# Substitutions in an antibody Fv modelled against acyl-CoA thioester hydrolase

The target was acyl-CoA thioester hydrolase from Pseudomonadota.

Target sequence: MSGPVANFFSWPVRVYWEDTDAGGIVYYANYLKFMERARSEWLRALGIEQGPLQRDHGLMFVVVDAASHFQRPARYGDLLHVSCEIEKWTKVSLTFRQEITRTTEASDRELLVTGTVRVACLDATKFRPRALPDSLVQQMTVSGES

Starting Fv, numbered sequentially along each chain: VH: EVKLHQSGAELVNPGASVKISCKAPGYNFISNTIEWVKQRPGHGLEWIGEIRMSTGTTNYNEKFKDKATFTADTSSNTAYMQLSSLTSDDSAVYYCAKRKAAYWGQGTTVTVSS VL: DIELTQSPSSMYASLGERVTITCKASQDIYYNLNWFQQKPGKSPKTLIYHARRLADGVPSRFSGSGSGQDYSLIISSLEFEDMGIYYCLQYADYPYTFGGGTKLELK

Co-folded model of the target and the binder:
Amino acid sequence: MSGPVANFFSWPVRVYWEDTDAGGIVYYANYLKFMERARSEWLRALGIEQGPLQRDHGLMFVVVDAASHFQRPARYGDLLHVSCEIEKWTKVSLTFRQEITRTTEASDRELLVTGTVRVACLDATKFRPRALPDSLVQQMTVSGES
Amino acid sequence: EVKLHQSGAELVNPGASVKISCKAPGYNFISNTIEWVKQRPGHGLEWIGEIRMSTGTTNYNEKFKDKATFTADTSSNTAYMQLSSLTSDDSAVYYCAKRKAAYWGQGTTVTVSS
Amino acid sequence: DIELTQSPSSMYASLGERVTITCKASQDIYYNLNWFQQKPGKSPKTLIYHARRLADGVPSRFSGSGSGQDYSLIISSLEFEDMGIYYCLQYADYPYTFGGGTKLELK
């Protein structure tokens, strides 16, 4: 289904009526939900399941900062593409850069929303920041089979 | 393939200012952070600073904070760097690049004459 | 400022040889490191980002390794087109800084 997780990950989202106000414009908070889905699917594409990670390794991810800039609205029926890219690492966190685009009738991509989301790695038992395991970081940074 | 296009070479007098442009087609430019880099022969690469196009947020290397000023024009998808009070030490090739520098601009040579 | 020390500053290597270039940071940079190649008269080209991730269109003979303060760029089998200058860049903390470069020449 999705291509290899290389330099740029993108997840498709169709806008349904449930995502919009009465006028068919996506309610702004729902863009954050679309971004979360993309981050979750990015991890899944890398073979990282968040449930097992917490249950078996005591490690969880929590959003600690989110910033968005809204350029243009998405509308009912739009096919959106939500990107996911790591901007920066720290010992205990990841900063994602995410973009939401739609494909126009001319087959151009139109930018709708940008976001920067910082996610902390926590010890699931103590709810304190903890270091990302080196093996997990390596898994997130390996460029395929080569 | 270079996706960023920079303005052409500049020959300028000491004490003058110059404004270098950096433009890319399409939506990706406005959502990116544009890095500015200086290269002089024998001096390697120096990071001048960056501007996030969507918000106008800047971060300057302290060495260049009184030398360089970044601006952005989102309507034209263009980032600018102005260099002021030029001296011979400012003669260099200046690059713009997208954040993480996947592909760099072609470079703009600035020559400060006497 | 975080200093990056590249080694060696220059080297000669034969075609087919395995080449390793190192970049040592003055503090832990947590994989926030890119590798670039610059050929004479050209702008730099990204080879590796996030310390280990191969950029699109870059041959698989290039790879990155390391962690903490110690990072390496590896060319598994040197080819003629690999001649040039190689730089590392850290983006763990402001100001971002480059290594001094490694000039790679054919023996």

The structures and the direction of each binding change were computational predictions, unconfirmed by measurement.

## Heavy R52→E + light L54→N

Heavy R52→E + light L54→N scored below the starting design, which remained the parent. Heavy R52, in CDR-H2, had formed a salt bridge with target E87 and a hydrogen bond to target T116, while light L54 only grazed target S143. The mutant could not be placed reliably, so its contacts were unknown.

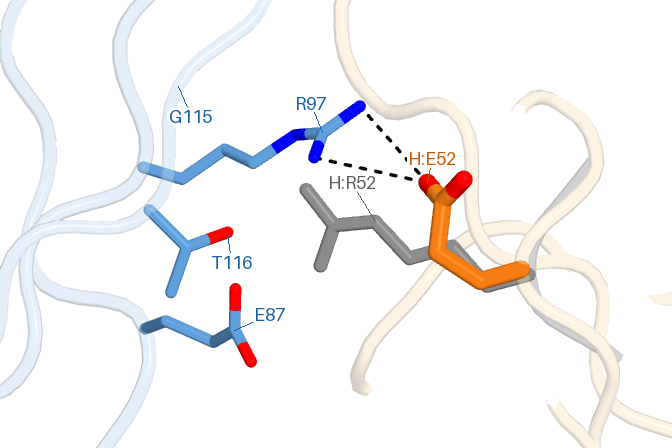
Heavy R52→E, with the old side chain gray, the new one orange, and target E87, R97 and T116 blue. In every panel, a dashed line is a polar contact in that particular model; the text follows the consensus of the predictions, so the two can differ.

## Heavy R52→N + light Y91→H + light D93→T

Predicted affinity fell with heavy R52→N + light Y91→H + light D93→T. Again, no dependable pose emerged. Neutral asparagine could not replace the salt bridge to target E87, although the two CDR-L3 substitutions, at positions with little or no contact, may also have contributed.

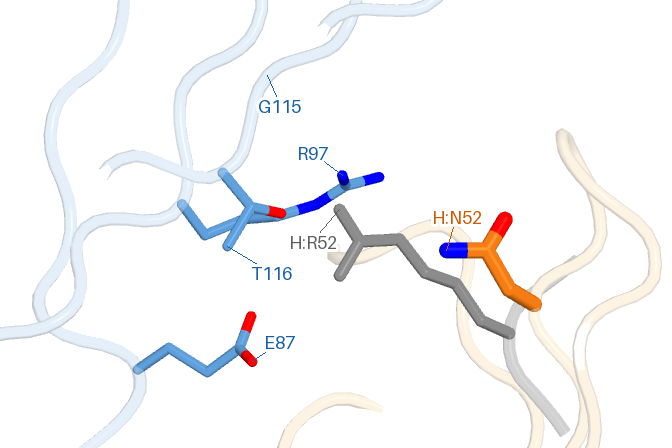
Heavy R52→N beside target E87, R97 and T116.

## Heavy R52→D + light R53→K

Heavy R52→D + light R53→K was predicted to stabilize the complex, and this mutant became the parent. Heavy position 52 switched salt-bridge partners from target E87 to target R97. In CDR-L2, light K53 settled against target T141, replacing several glancing contacts.

With both charges available on this target patch, either sign could find a partner. The earlier glutamate loss suggested that length also mattered, but the accompanying substitutions differed.

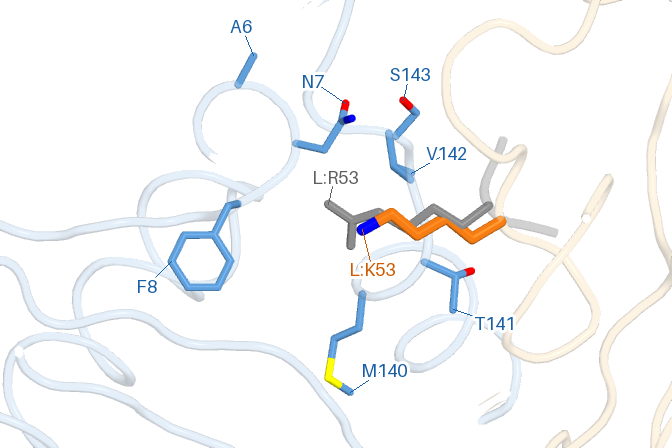
Light R53→K near target N7, F8, T141 and S143.

## Heavy F29→S + N32→Y + T33→R

Heavy F29→S + N32→Y + T33→R, all in CDR-H1, gave a predicted gain and was carried forward. Heavy T33 had only brushed target R97, whereas arginine lay against target E87 and formed a salt bridge with it, despite the nearby positive charge of target R97. Heavy Y32 made only faint contacts, and position 29 still made no steady one. Pairing both target charges plausibly helped.

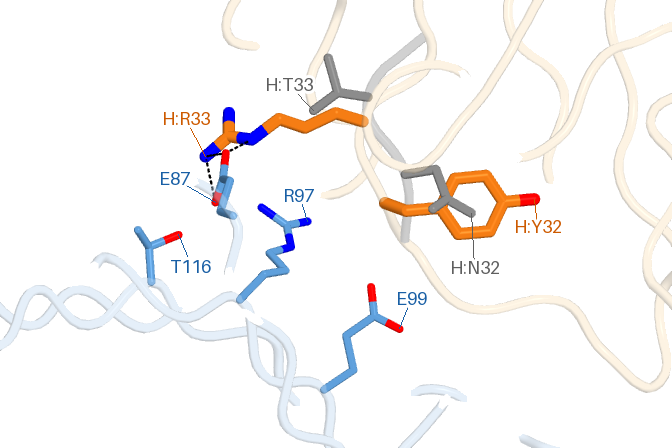
Heavy N32→Y + T33→R with target E87, R97 and E99.

## Heavy S54→A + light R52→L

Heavy S54→A + light R52→L left predicted binding about the same and was not kept. Heavy S54 had hydrogen-bonded to target T114 and, through its backbone, to target H69. Alanine, lacking a hydroxyl, made a backbone bond to target Q71 instead. Light L52 rested on target Q138 as arginine had.

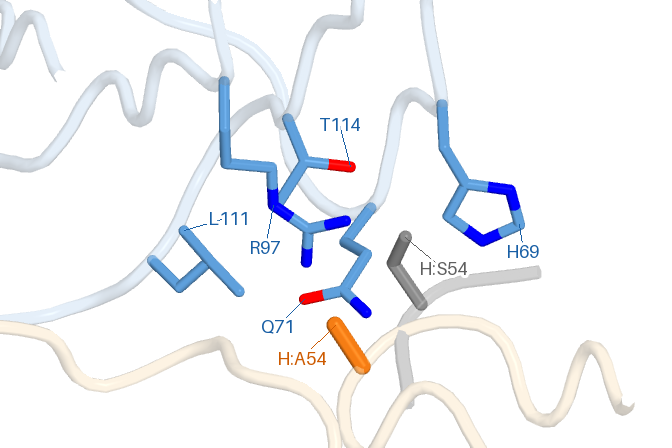
Heavy S54→A near target H69, Q71 and T114.

## Heavy I30→S + R33→K

Heavy I30→S + R33→K scored level with the parent, which was retained. Lysine preserved the salt bridge to target E87, suggesting that either positive side chain could serve. Heavy S30 gained a hydrogen bond to target E85, while heavy R99 lost its salt bridge to that residue, perhaps an even trade.

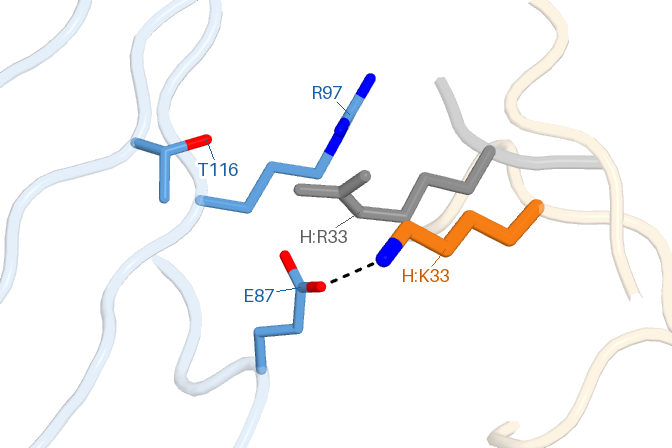
Heavy R33→K beside target E87 and R97.

## Heavy S29→P + T55→G

Predicted affinity held steady with heavy S29→P + T55→G, and neither was adopted. Heavy position 29 stayed out of steady contact. Glycine gave up most of threonine's packing against target H69, so that contact appeared dispensable here.

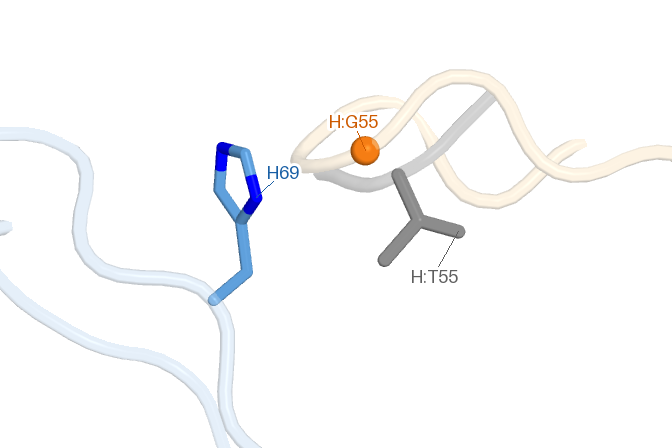
Heavy T55→G next to target H69.

## Light N32→S + D56→R

Light N32→S + D56→R was predicted to impair binding. Light N32, in CDR-L1, had packed against target K88 and W89 and hydrogen-bonded to the latter's backbone; the shorter serine scarcely reached target W89. Light R56 engaged target M1 and P4, where aspartate had met target A6. The Fv shifted, and light H50 lost its hold on target I86. Losing these backbone bonds may have outweighed the new contacts.

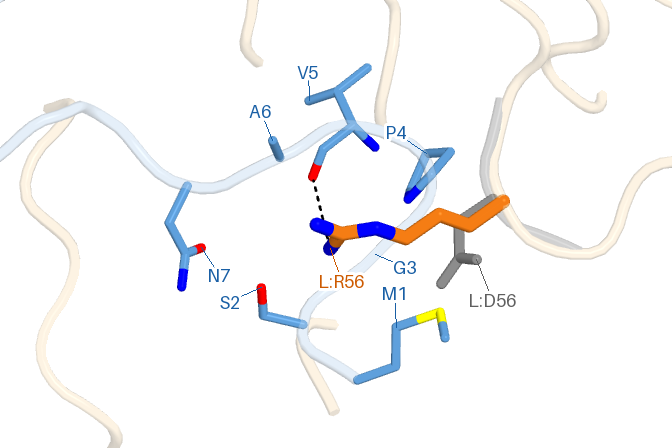
Light D56→R near target M1, P4 and A6, with the old binder laid onto the new pose.

## Light Y31→V + D56→E

Light Y31→V + D56→E made no clear predicted difference, so the parent stood. Valine lost tyrosine's hydrogen bond to target D134 but packed against target W89 and V137, a nonpolar fit that may have compensated. Light E56 retained both the negative charge and the contact with target A6.

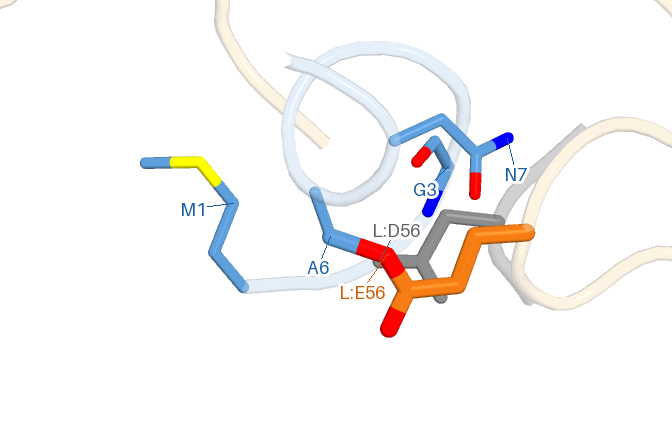
Light D56→E beside target A6 and N7.

## Heavy S29→D + R99→K

Heavy S29→D + R99→K brought a predicted loss. In CDR-H3, lysine still touched target E85 but lacked arginine's salt bridge, perhaps because of its shorter reach. Heavy D29 merely grazed target F8. The pose moved, breaking hydrogen bonds from light H50 to target I86 and from light L54 to target S143.

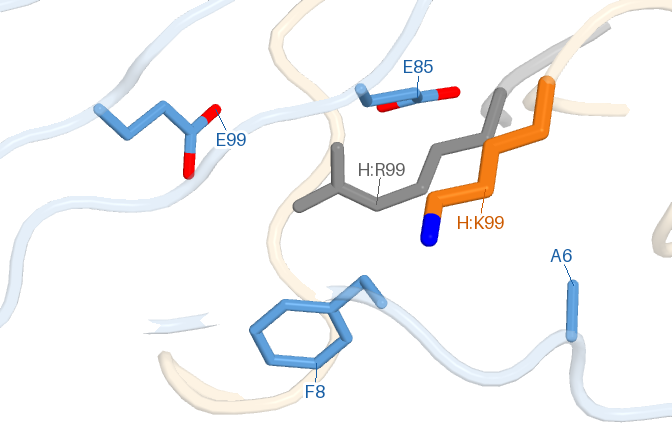
Heavy R99→K with target F8, E85 and E99.

## Heavy G26→I + R33→E

Heavy G26→I + R33→E was predicted to destabilize the complex. The charge reversal replaced the salt bridge to target E87 with two neighboring negative charges. Since heavy position 26 made no steady contact before or after, this was the likelier cause, consistent with the earlier tolerance of lysine.

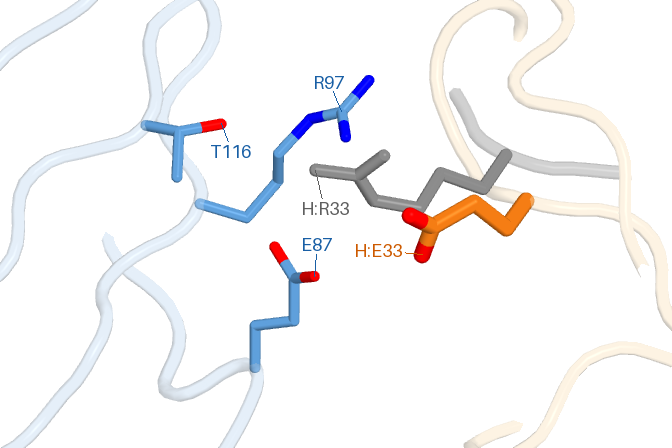
Heavy R33→E near target E87 and R97.

## Heavy Y27→Q + S54→Y

Predicted affinity fell sharply with heavy Y27→Q + S54→Y. The mutant had no trustworthy pose. Tyrosine may have been too bulky for serine's place beside target H69 and T114, though the removal of heavy Y27, which had lightly touched target R109, could also have mattered.

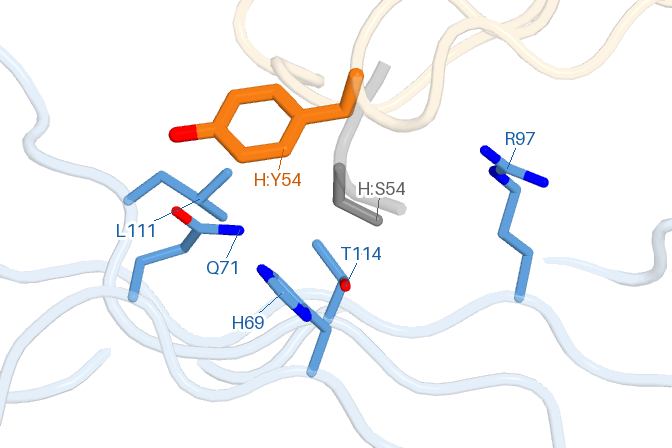
Heavy S54→Y among target H69, Q71 and T114.

## Heavy D52→S + light Y30→D

Heavy D52→S + light Y30→D scored far below the parent. It removed both the charge paired with target R97 and the aromatic ring lying against target T90 and K91. Either could have been costly, and the modelled placement was too uncertain to interpret.

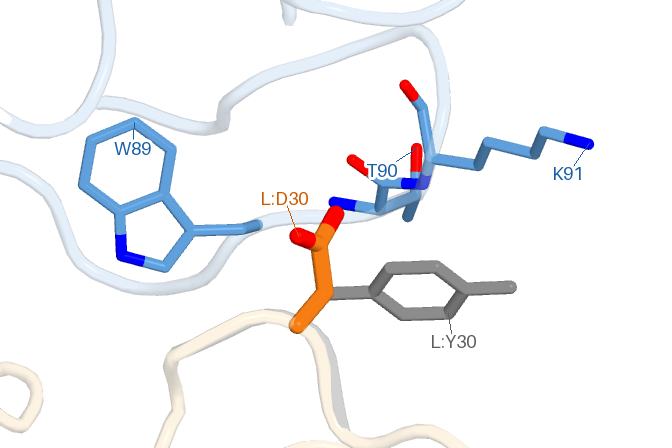
Light Y30→D near target W89, T90 and K91, with the mutant laid onto the parent's pose.

## Heavy N28→T + heavy S54→A + light A92→D

A predicted loss followed heavy N28→T + heavy S54→A + light A92→D. Heavy position 28 lost a faint contact with target R109, heavy A54 again bonded to target Q71, and light D92 kept alanine's backbone bond to target K88. The pose shifted, but these contacts did not explain the loss.

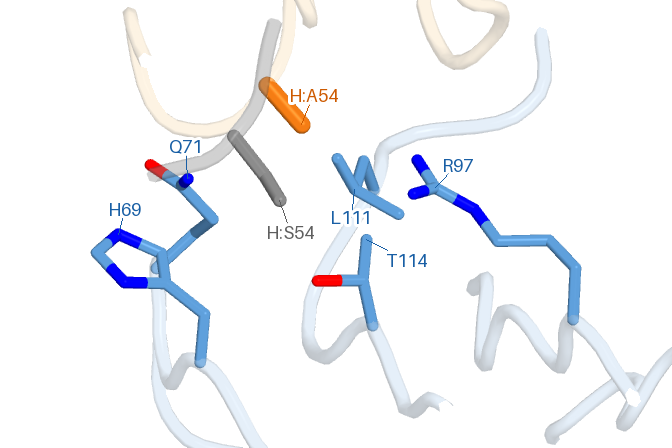
Heavy S54→A beside target H69, Q71 and T114.

## Heavy S54→A + K100→L

Predicted affinity rose with heavy S54→A + K100→L, making this the new parent. Heavy A54 made its backbone bond to target Q71 and packed against target T114. In CDR-H3, heavy L100 lay against target E85, whereas lysine had lain against target E87. Heavy R99 exchanged its salt bridge with target E85 for a hydrogen bond to the backbone of target E87.

Earlier mutants carrying heavy A54 had shown no gain, which pointed to leucine or the combination.

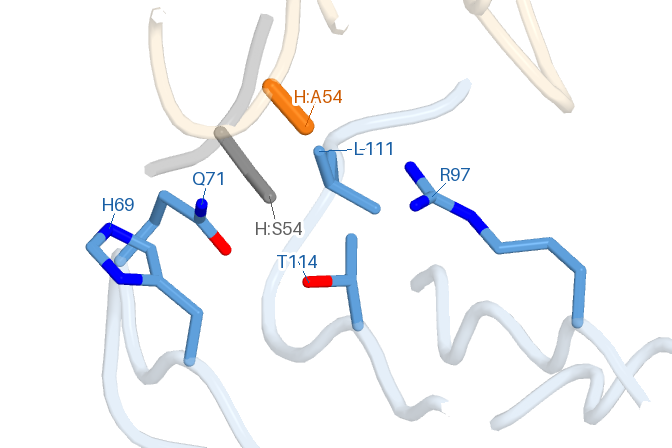
Heavy S54→A with target H69, Q71 and T114.

## Light R52→L + A92→D

Light R52→L + A92→D produced a large predicted loss. Local contacts actually grew: light L52 packed against target Q138 and T141, and the backbone of light D92 bonded to target K88. However, the Fv moved, costing heavy R33 and L100 their packing and heavy R99 its bond to the target backbone. Light D92 was the stronger suspect, since both mutants carrying it shifted and scored lower, while light L52 had appeared in a neutral one.

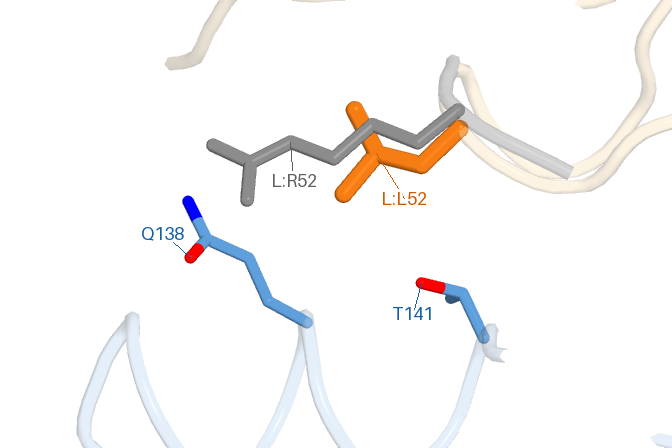
Light R52→L beside target Q138 and T141.

## Heavy D52→I + A54→T + L100→S

Heavy D52→I + A54→T + L100→S was predicted to impair binding severely. Isoleucine could not pair with target R97, threonine contacted target H69 instead of Q71, and serine gave up leucine's packing against target E85. The pose also changed, and no single cause could be isolated.

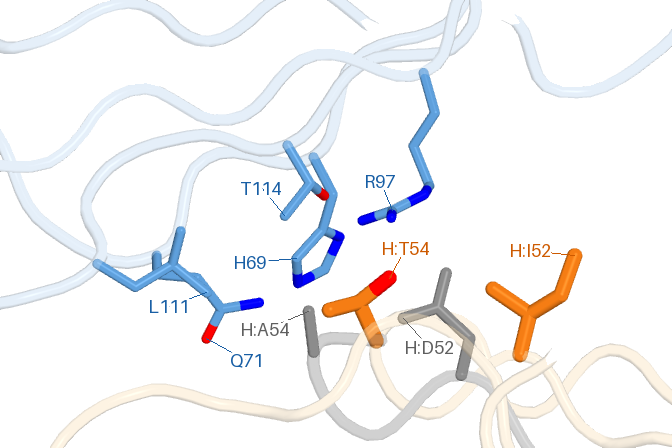
Heavy D52→I + A54→T near target H69, Q71, R97 and T114.

## The final design

The best design carried heavy F29→S + N32→Y + T33→R + R52→D + S54→A + K100→L and light R53→K. It scored far above the start, with a confidently predicted interface.

Final sequence: VH: EVKLHQSGAELVNPGASVKISCKAPGYNSISYRIEWVKQRPGHGLEWIGEIDMATGTTNYNEKFKDKATFTADTSSNTAYMQLSSLTSDDSAVYYCAKRLAAYWGQGTTVTVSS VL: DIELTQSPSSMYASLGERVTITCKASQDIYYNLNWFQQKPGKSPKTLIYHARKLADGVPSRFSGSGSGQDYSLIISSLEFEDMGIYYCLQYADYPYTFGGGTKLELK

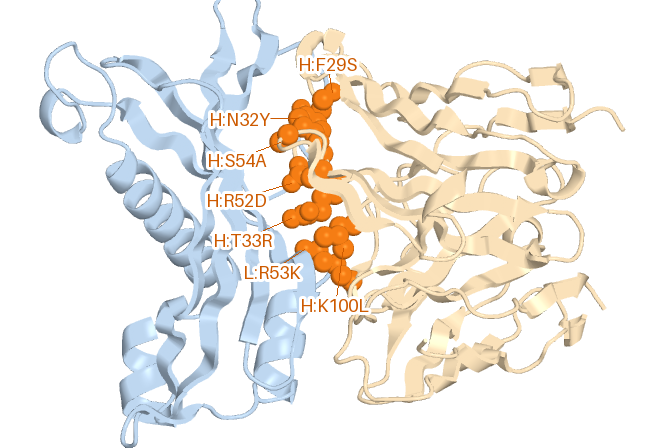
The final complex, with the target pale blue, the binder pale orange, and side chains that differ from the start as orange spheres.

## What the predictions favored

On the heavy chain, the predictions favored complementary charges: arginine or lysine at 33 for target E87, and aspartate at 52 for target R97. They also favored a small residue at heavy 54 near target T114, arginine at heavy 99, and leucine at heavy 100 against target E85. Because substitutions came in groups, these preferences remained inferences.

On the light chain, the favored design kept an aromatic residue at 30 against target W89 to K91, polar N32 and H50 bonding to the target backbone, and K53 against target T141. Light 31 accepted tyrosine or valine.

The predictions argued against negative charge at heavy 33 or light 30 and 92, bulk at heavy 54, neutral residues at heavy 52, and shortening light N32. New local contacts brought no predicted gain when the Fv shifted and lost established ones.